# Mutating a nanobody against a Methanococcus RelE/StbE family toxin

The surface this nanobody covers combines a strand near the target's N-terminus with neighbouring helices, where hydrophobic side chains lie among charged ones. The target is an addiction module toxin of the RelE/StbE family from Methanococcus.

Target sequence: MSDMKLAIRDKRVQKKLQKIFKKDKVHGDAIDSALDKILEYPNRGIPMTGELAGFRHLHVYDSFVILYFVDEVNNVIYIDNYGHHDEMYSWNDKMKKSKK

Starting nanobody: QLQLVETGGGLVKPGGSLRLSCVVSGFTISRYIMAWVRQAPGKELEWVSSIRVLLNLPYYEDSVKGRFTISTDNAKNTLYLQMSSLKPEDTAVYYCARTTDVGSVGGVDHWGQGTQVTVSS

Backbone model:
Amino acid sequence: MSDMKLAIRDKRVQKKLQKIFKKDKVHGDAIDSALDKILEYPNRGIPMTGELAGFRHLHVYDSFVILYFVDEVNNVIYIDNYGHHDEMYSWNDKMKKSKK
Amino acid sequence: QLQLVETGGGLVKPGGSLRLSCVVSGFTISRYIMAWVRQAPGKELEWVSSIRVLLNLPYYEDSVKGRFTISTDNAKNTLYLQMSSLKPEDTAVYYCARTTDVGSVGGVDHWGQGTQVTVSS
């Protein structure tokens, strides 16, 4: 439908992804493929619950996931985190703290 | 309807500087890898620099590293190449490109028309 933009709004996430793309071509290629899938069908990822309600995640490579948010009003998909799936509970805790 | 339009080329003395611009229409550069590719007279196309725009992650061919800087202005949908310490061997037509590969010309799927850079001794 609309051409959606990709954006990263957390500099720490940007730096984390930069390191992967510099060091590990296979891992970087997997992330590129996942980004293409998100652009093709933004609702493809699994909806998050709890403090991360409204976000989605998509499995990428081995046990890694992209956390993302689809802003249909502004036509932007925010890539808001990347890491091992075990880290998702930590992401929820950070969101809980930020709401305080 | 995709357009990549390069400007900023010209004649410059060795040691000089130029900034190339590439105004893009028809697609949003933040979704793509963008590149500069050049062709010197009688030579093959040579990849110069690429940027993964989403990550603000640049890549450079060895001979330009430290002298050239690739960048974007995402609000203007524009790609730049800041060239410094120019040498006669930098003389070429410079093309703005959209690509799937960060280090070669083989992945380019859209080209601009090019802008001439001449570094005369």

Numbering is sequential along each chain and follows no antibody scheme. All structures and mutation effects here are inferred from computed models of the interface, not measured.

Each step mutates the reference, meaning the best design so far, beginning with the starting nanobody.

## Step 1: glutamate in place of Leu57

Leu57, in the binder's CDR2, rests against target Gln18 and Lys22. The predicted consequence of glutamate for complex formation is a gain, and this variant becomes the reference.

Glu57 still touches Gln18 and forms a salt bridge with Lys22, which may explain the gain. CDR1 contacts also shift, with Thr28 moving from target Lys5 to Leu39.

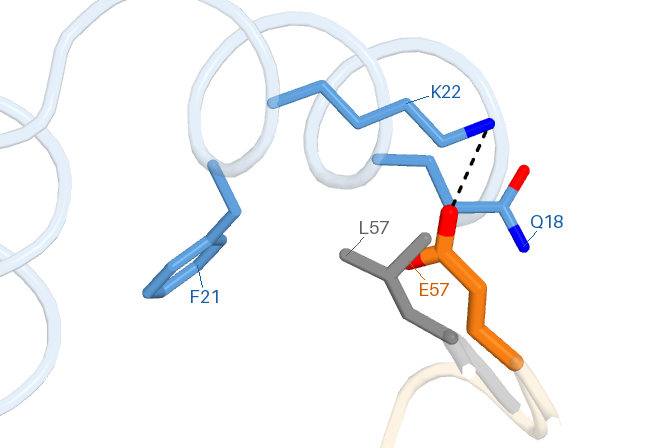
Glutamate in place of Leu57, with the old side chain gray, the new one orange, and target Gln18, Phe21 and Lys22 blue. Each close-up shows one of several predicted models, with close polar atoms joined by dashes; some don't hold up in repeat predictions, and the text doesn't count them.

## Step 2: tyrosine in place of Ser30, isoleucine in place of both Arg52 and Leu54

Ser30, in CDR1, hydrogen-bonds to the backbone of target Leu6. In CDR2, Arg52 touches target Phe21 and pairs with Asp32, while Leu54 covers target Leu6, Ala7 and Ile8. The variant loses much of its predicted affinity.

The model cannot place it reliably, and no mutation can be singled out here.

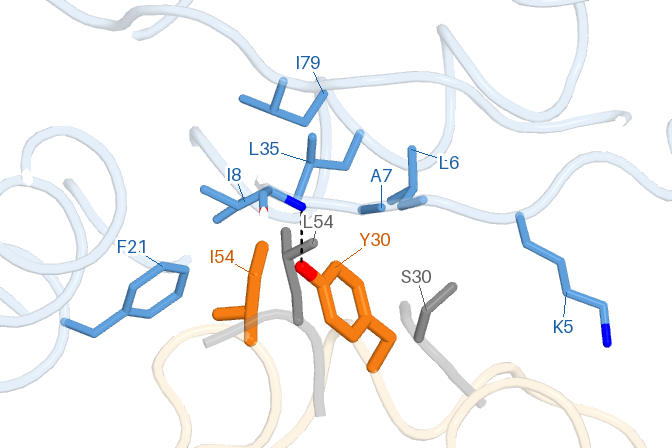
Isoleucine in place of Leu54 and tyrosine in place of Ser30, near target Leu6, Ala7 and Ile8.

## Step 3: asparagine in place of Arg31

Arg31, in CDR1, forms salt bridges with target Asp32 and Asp36 and touches Leu6 and Leu39. Modelled against the target, the variant shows a large loss in affinity.

Asn31 hydrogen-bonds to the backbone of target Met4 and Leu6, but the salt bridges vanish, as does Ser30's hydrogen bond. In this background, the new bonds apparently do not cover the cost.

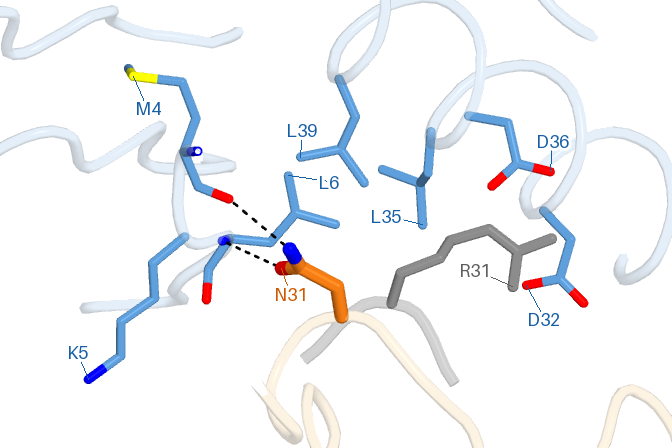
Asparagine in place of Arg31, with target Met4, Leu6, Asp32 and Asp36.

## Step 4: isoleucine in place of Ser30, phenylalanine in place of Arg31, glutamate in place of Leu55

Ser30 and Arg31 both touch target Leu6, and Leu55, in CDR2, lies against target Leu17, Gln18 and Phe21. For complex formation, the computed result is a large loss.

No dependable binding geometry emerges. Removing salt bridges and bringing a charge to a hydrophobic patch could both contribute.

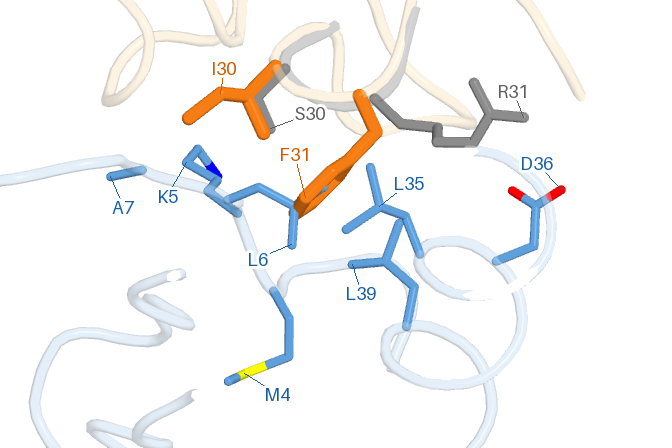
Phenylalanine in place of Arg31 and isoleucine in place of Ser30, laid onto the reference pose near target Leu6, Asp36 and Leu39.

## Step 5: isoleucine in place of Leu55

Besides its hydrophobic contacts, Leu55 makes backbone hydrogen bonds to target Gln14 and Gln18. The isoleucine variant is predicted to lose affinity.

Ile55 still touches target Leu17, Gln18 and Phe21, but the bond to Gln14 is gone. Branching nearer the backbone may shift the loop, since binder Leu54 now reaches target Leu35.

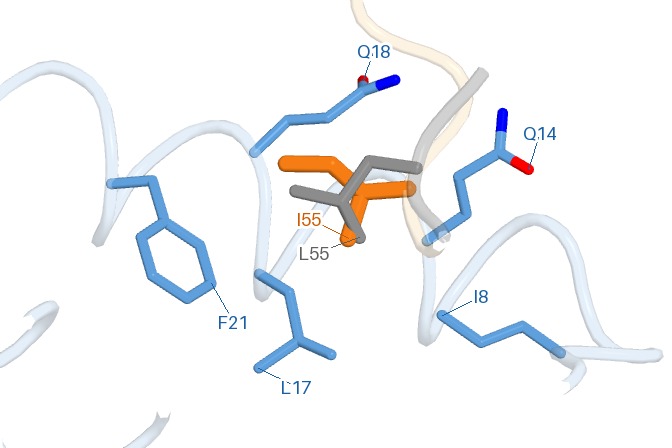
Isoleucine in place of Leu55, beside target Gln14, Leu17, Gln18 and Phe21.

## Step 6: valine in place of Arg31, tyrosine in place of Leu55, tryptophan in place of Tyr59

Arg31 pairs with the target's aspartates, Leu55 meets its Leu17 and Phe21, and CDR2's Tyr59 grazes its Lys22. Assessed against the target, the variant shows a steep drop in predicted affinity.

Its placement is uncertain. Valine cannot form salt bridges, and tyrosine may crowd the helix.

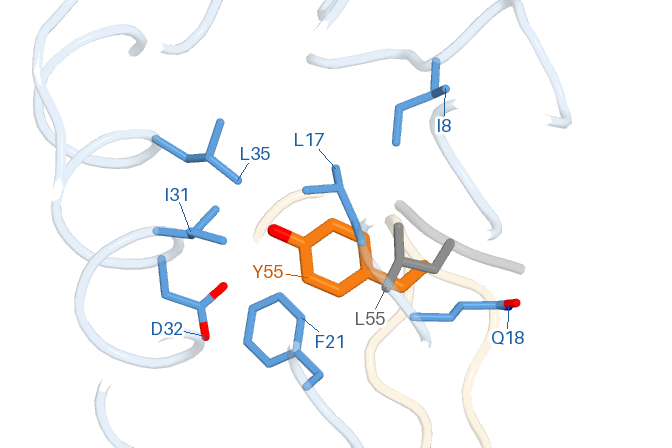
Tyrosine in place of Leu55, near target Leu17, Gln18 and Phe21.

## Step 7: phenylalanine in place of Thr28

Thr28, in CDR1, touches target Leu39. The expected effect on complex formation is a loss.

Phe28 lies along target Asp3, Met4 and Lys5 instead, while Arg31 loses its packing against target Asp36. The ring and the arginine may favor different loop positions.

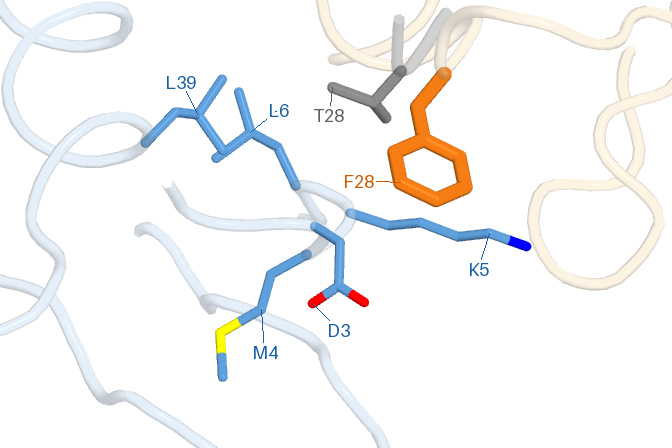
Phenylalanine in place of Thr28, with target Asp3, Met4, Lys5 and Leu39.

## Step 8: phenylalanine in place of Ser30, valine in place of Leu54, histidine in place of Asn56

Ser30 and Leu54 meet the target strand around Leu6, while Asn56, in CDR2, only brushes target Gln14. This variant's predicted affinity falls sharply.

The model finds no convincing arrangement. Added bulk at position 30 and shorter reach at 54 are possible causes.

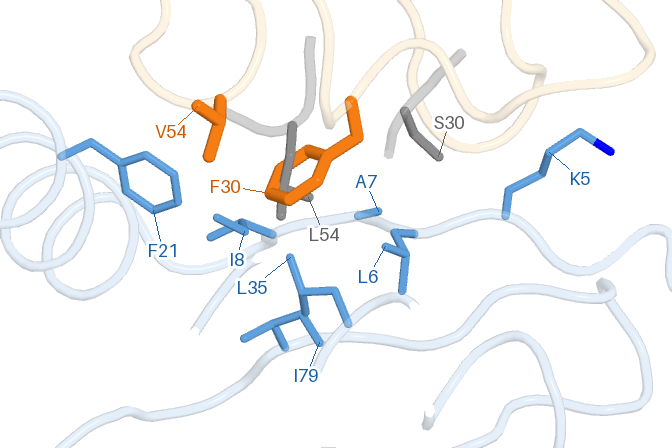
Valine in place of Leu54 and phenylalanine in place of Ser30, near target Leu6, Ala7 and Ile8.

## Step 9: tryptophan in place of Thr28, methionine in place of Ser30, threonine in place of Leu55

The old residues touch the target at Leu39, Leu6 and the Leu17–Phe21 patch, respectively. Modelled with the target, the variant suffers a large loss in affinity.

Its contacts cannot be trusted, but losing serine's hydroxyl and leucine's hydrophobic surface may both matter.

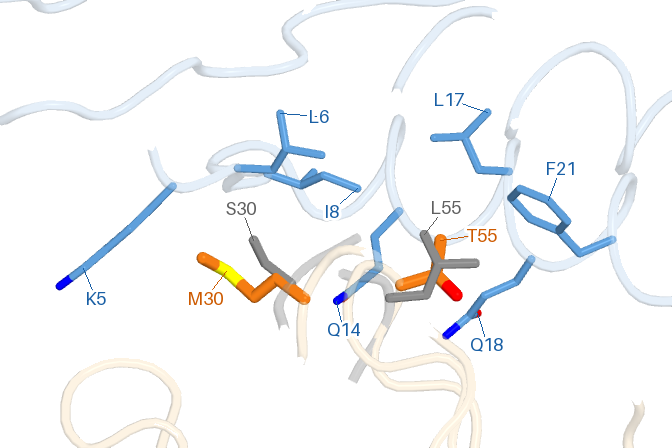
Threonine in place of Leu55 and methionine in place of Ser30, with target Leu6, Leu17 and Phe21.

## Step 10: asparagine in place of Tyr32

The binder's Tyr32, in CDR1, has only marginal contact with target Asp36. The predicted consequence for complex formation is a large loss.

Asn32 makes no consistent target contact, and binder Thr28, Glu57 and Asn74 lose packing. Tyrosine's own contact does not explain so large an effect; the ring may support the loop's shape.

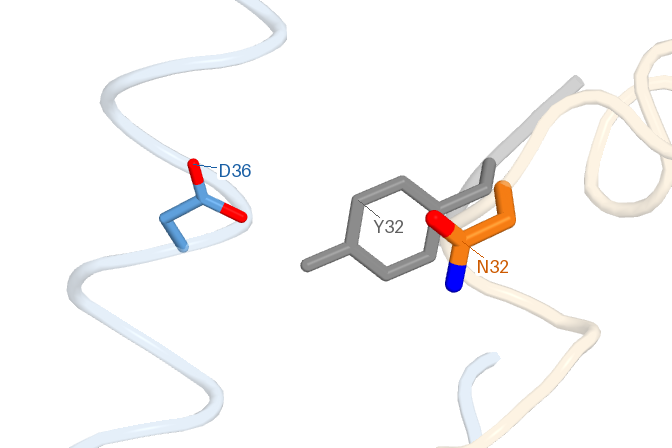
Asparagine in place of Tyr32, near target Asp36.

## Step 11: phenylalanine in place of Ser30, arginine in place of Leu54, leucine in place of Glu57

Ser30 and Leu54 contact the target strand, and Glu57 pairs with target Lys22. The variant is expected to lose a great deal of affinity.

The binder adopts a different pose. Arg54 pairs with target Asp32 and Asp36, Leu57 lies along the target helix between Gln14 and Phe21, and Phe30 skims target Met4. These contacts seem a poor substitute for the original fit.

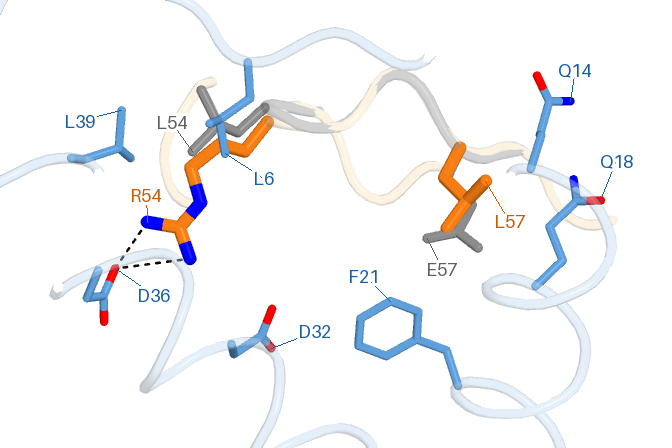
Arginine in place of Leu54 and leucine in place of Glu57, with the old binder laid onto the new pose near target Phe21, Asp32 and Asp36.

## Step 12: glutamate in place of Arg31, valine in place of Leu54, arginine in place of Tyr59

Arg31 pairs with target Asp32 and Asp36, Leu54 covers the strand, and Tyr59 scarcely reaches target Lys22. Against the target, the variant's computed affinity is far lower.

No reliable complex is predicted. Repulsion between Glu31 and the target's aspartates is one plausible contributor.

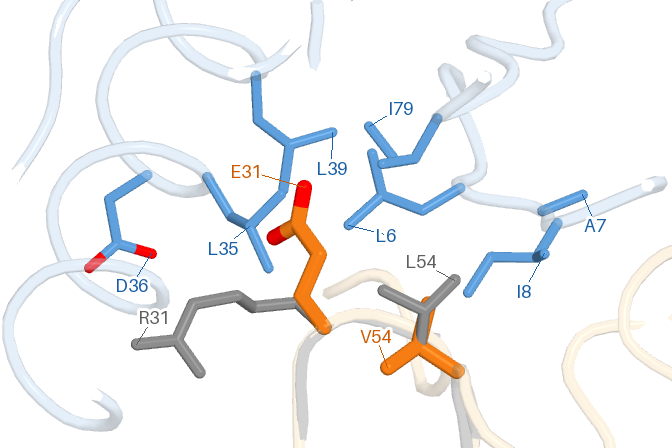
Glutamate in place of Arg31 and valine in place of Leu54, laid onto the reference pose near target Leu6, Ile8 and Asp36.

## Step 13: tyrosine in place of Ser30

Ser30 sits against target Leu6 and bonds to its backbone. For complex formation, tyrosine brings a large predicted loss.

The binder's position becomes uncertain, possibly because a ring cannot fit so near the strand. This mutation alone could account for step 2, though its companions there may also be harmful.

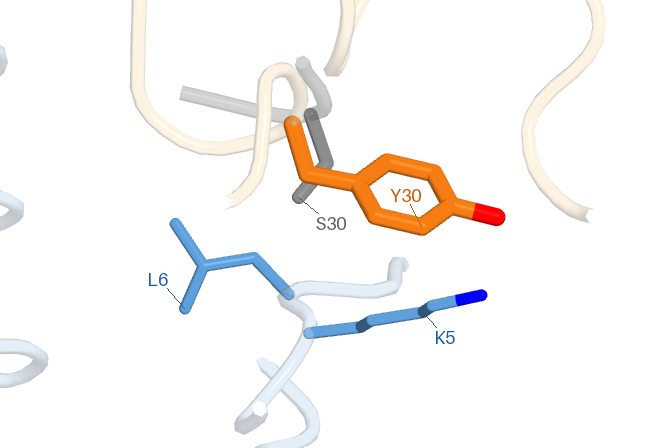
Tyrosine in place of Ser30, beside target Lys5 and Leu6.

## Step 14: arginine in place of Leu54

Leu54 nestles against target Leu6, Ala7 and Ile8. The arginine variant loses much of its modelled affinity.

It has no well-defined placement. A long, charged side chain probably suits this nonpolar patch poorly, because burying a charge without a partner is costly.

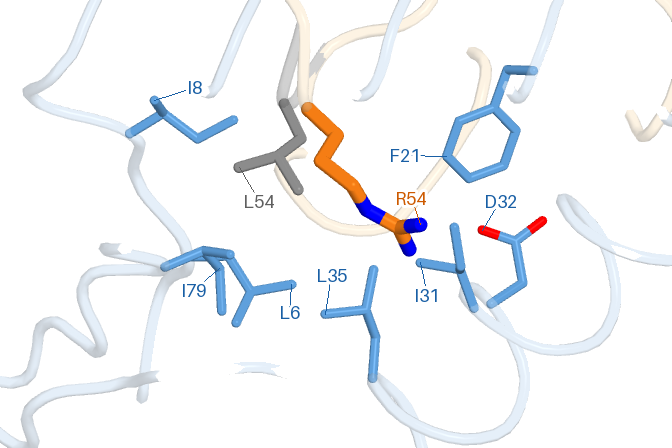
Arginine in place of Leu54, laid onto the reference pose among target Leu6, Ile8 and Leu35.

## Step 15: phenylalanine in place of Thr28, asparagine in place of Arg31, isoleucine in place of Leu55

Thr28 touches target Leu39, Arg31 pairs with target Asp32 and Asp36, and Leu55 meets target Leu17, Gln18 and Phe21. Modelled against the target, the variant shows a gain in affinity and becomes the reference, with Glu57 retained.

Phe28 lies against target Met4 and Lys5, Asn31 bonds to the backbone of target Met4 and Leu6, and Ile55 keeps the helix packing. Leu54 reaches target Leu35 and Asn56 bonds to target Gln18, while Ser30 releases the strand.

Each mutation is unfavorable alone, so their effects depend on one another. Perhaps Phe28 and Asn31 favor the same loop position along the strand, although no variant tests that pair without Ile55.

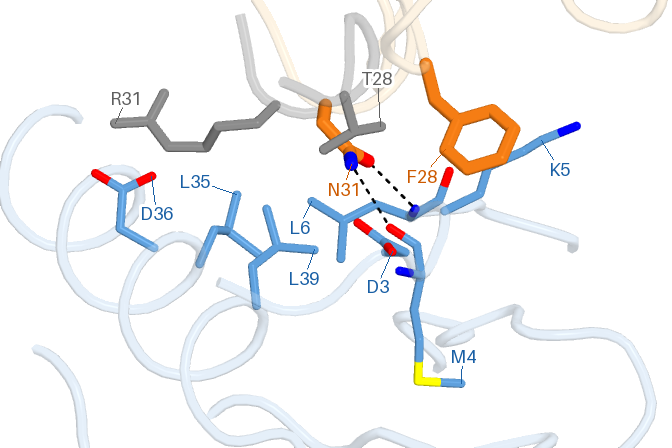
Asparagine in place of Arg31 and phenylalanine in place of Thr28, with target Met4, Lys5 and Leu6.

## Step 16: serine in place of Asn56

Asn56 hydrogen-bonds through its backbone to target Gln18. Serine makes essentially no difference to predicted complex formation, so the reference stays.

Ser56 keeps the bond, presumably because it requires no particular side chain.

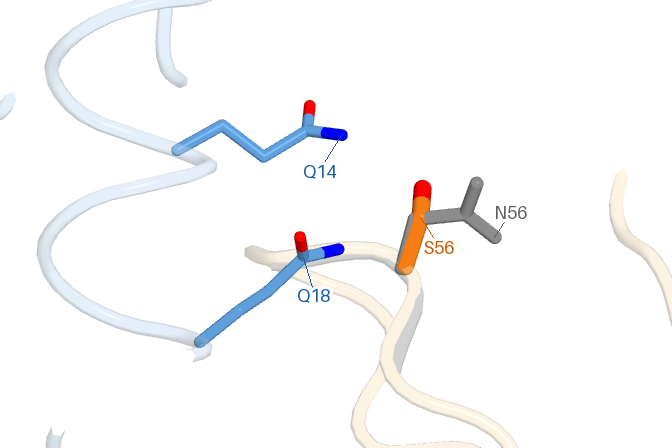
Serine in place of Asn56, near target Gln14 and Gln18.

## Step 17: glutamine in place of Asn56

The same asparagine, with its backbone bond to target Gln18, now gives way to a longer amide. The variant roughly keeps its predicted affinity, and the reference retains Asn56.

Gln56 preserves the bond and touches target Gln14, and Ser30 regains its bond to target Leu6. These additions apparently count for little.

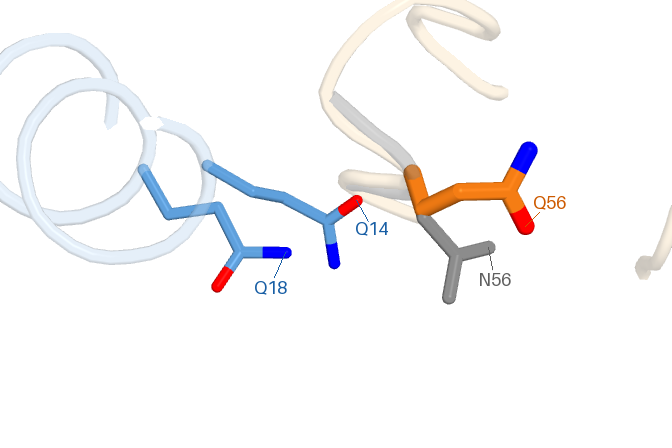
Glutamine in place of Asn56, near target Gln14 and Gln18.

## Step 18: leucine in place of Glu57

In this reference, Glu57 touches target Gln18 and Lys22 without a salt bridge. Assessed against the target, the leucine variant gains predicted affinity and becomes the reference.

Leu57 touches the same residues, and Ser30 bonds to the backbone of target Leu6. With no charge pair to lose, leucine may better suit the nonpolar stems of Gln18 and Lys22. The contrast with step 1 suggests that the preference depends on the rest of the binder.

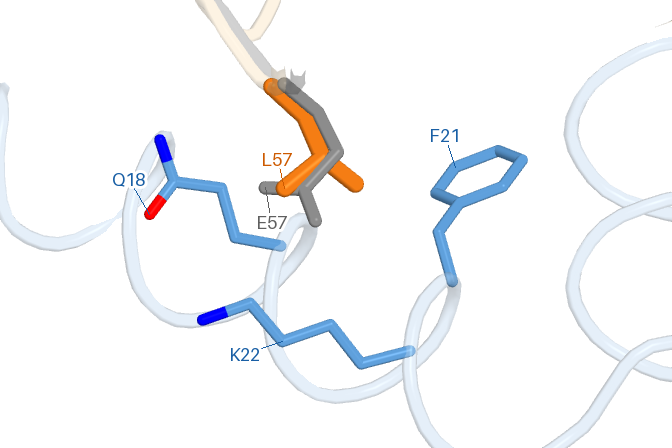
Leucine in place of Glu57, beside target Gln18, Phe21 and Lys22.

## The final design and what the target favors

The best design is the variant from step 18, predicted to bind far better than the start. It carries phenylalanine in place of Thr28, asparagine in place of Arg31 and isoleucine in place of Leu55, with position 57 back at leucine.

Final sequence: QLQLVETGGGLVKPGGSLRLSCVVSGFFISNYIMAWVRQAPGKELEWVSSIRVLINLPYYEDSVKGRFTISTDNAKNTLYLQMSSLKPEDTAVYYCARTTDVGSVGGVDHWGQGTQVTVSS

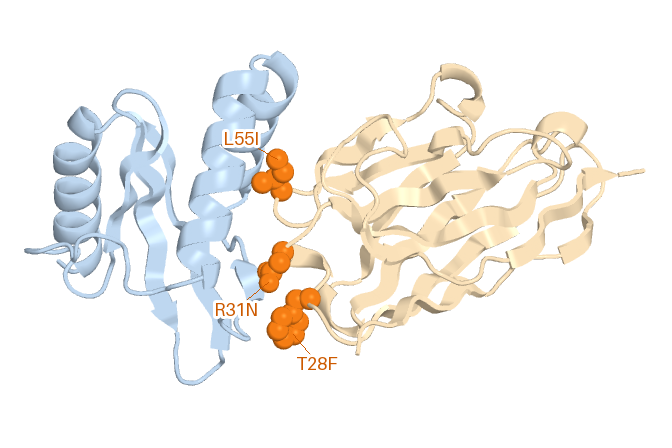
The whole final complex, with the target pale blue, the binder pale orange, and the changed side chains Phe28, Asn31 and Ile55 as orange spheres.

In CDR1, the predictions favor an aromatic Phe28 along target residues Asp3 to Lys5, with small, polar Ser30 and Asn31 bonding to the target backbone. In CDR2, they favor aliphatic side chains: Leu54 on target Leu6, Ala7, Ile8 and Leu35, Ile55 on target Leu17 and Phe21, and Leu57 on target Gln18 and Lys22. Binder Arg52 supplies a salt bridge to target Asp32, though it is never mutated alone. Position 56 accepts asparagine, serine or glutamine.

The predictions argue against bulk at binder position 30, arginine at 54 and asparagine in place of Tyr32. They favor taking Phe28, Asn31 and Ile55 as a set, since each introduced alone lowers predicted affinity.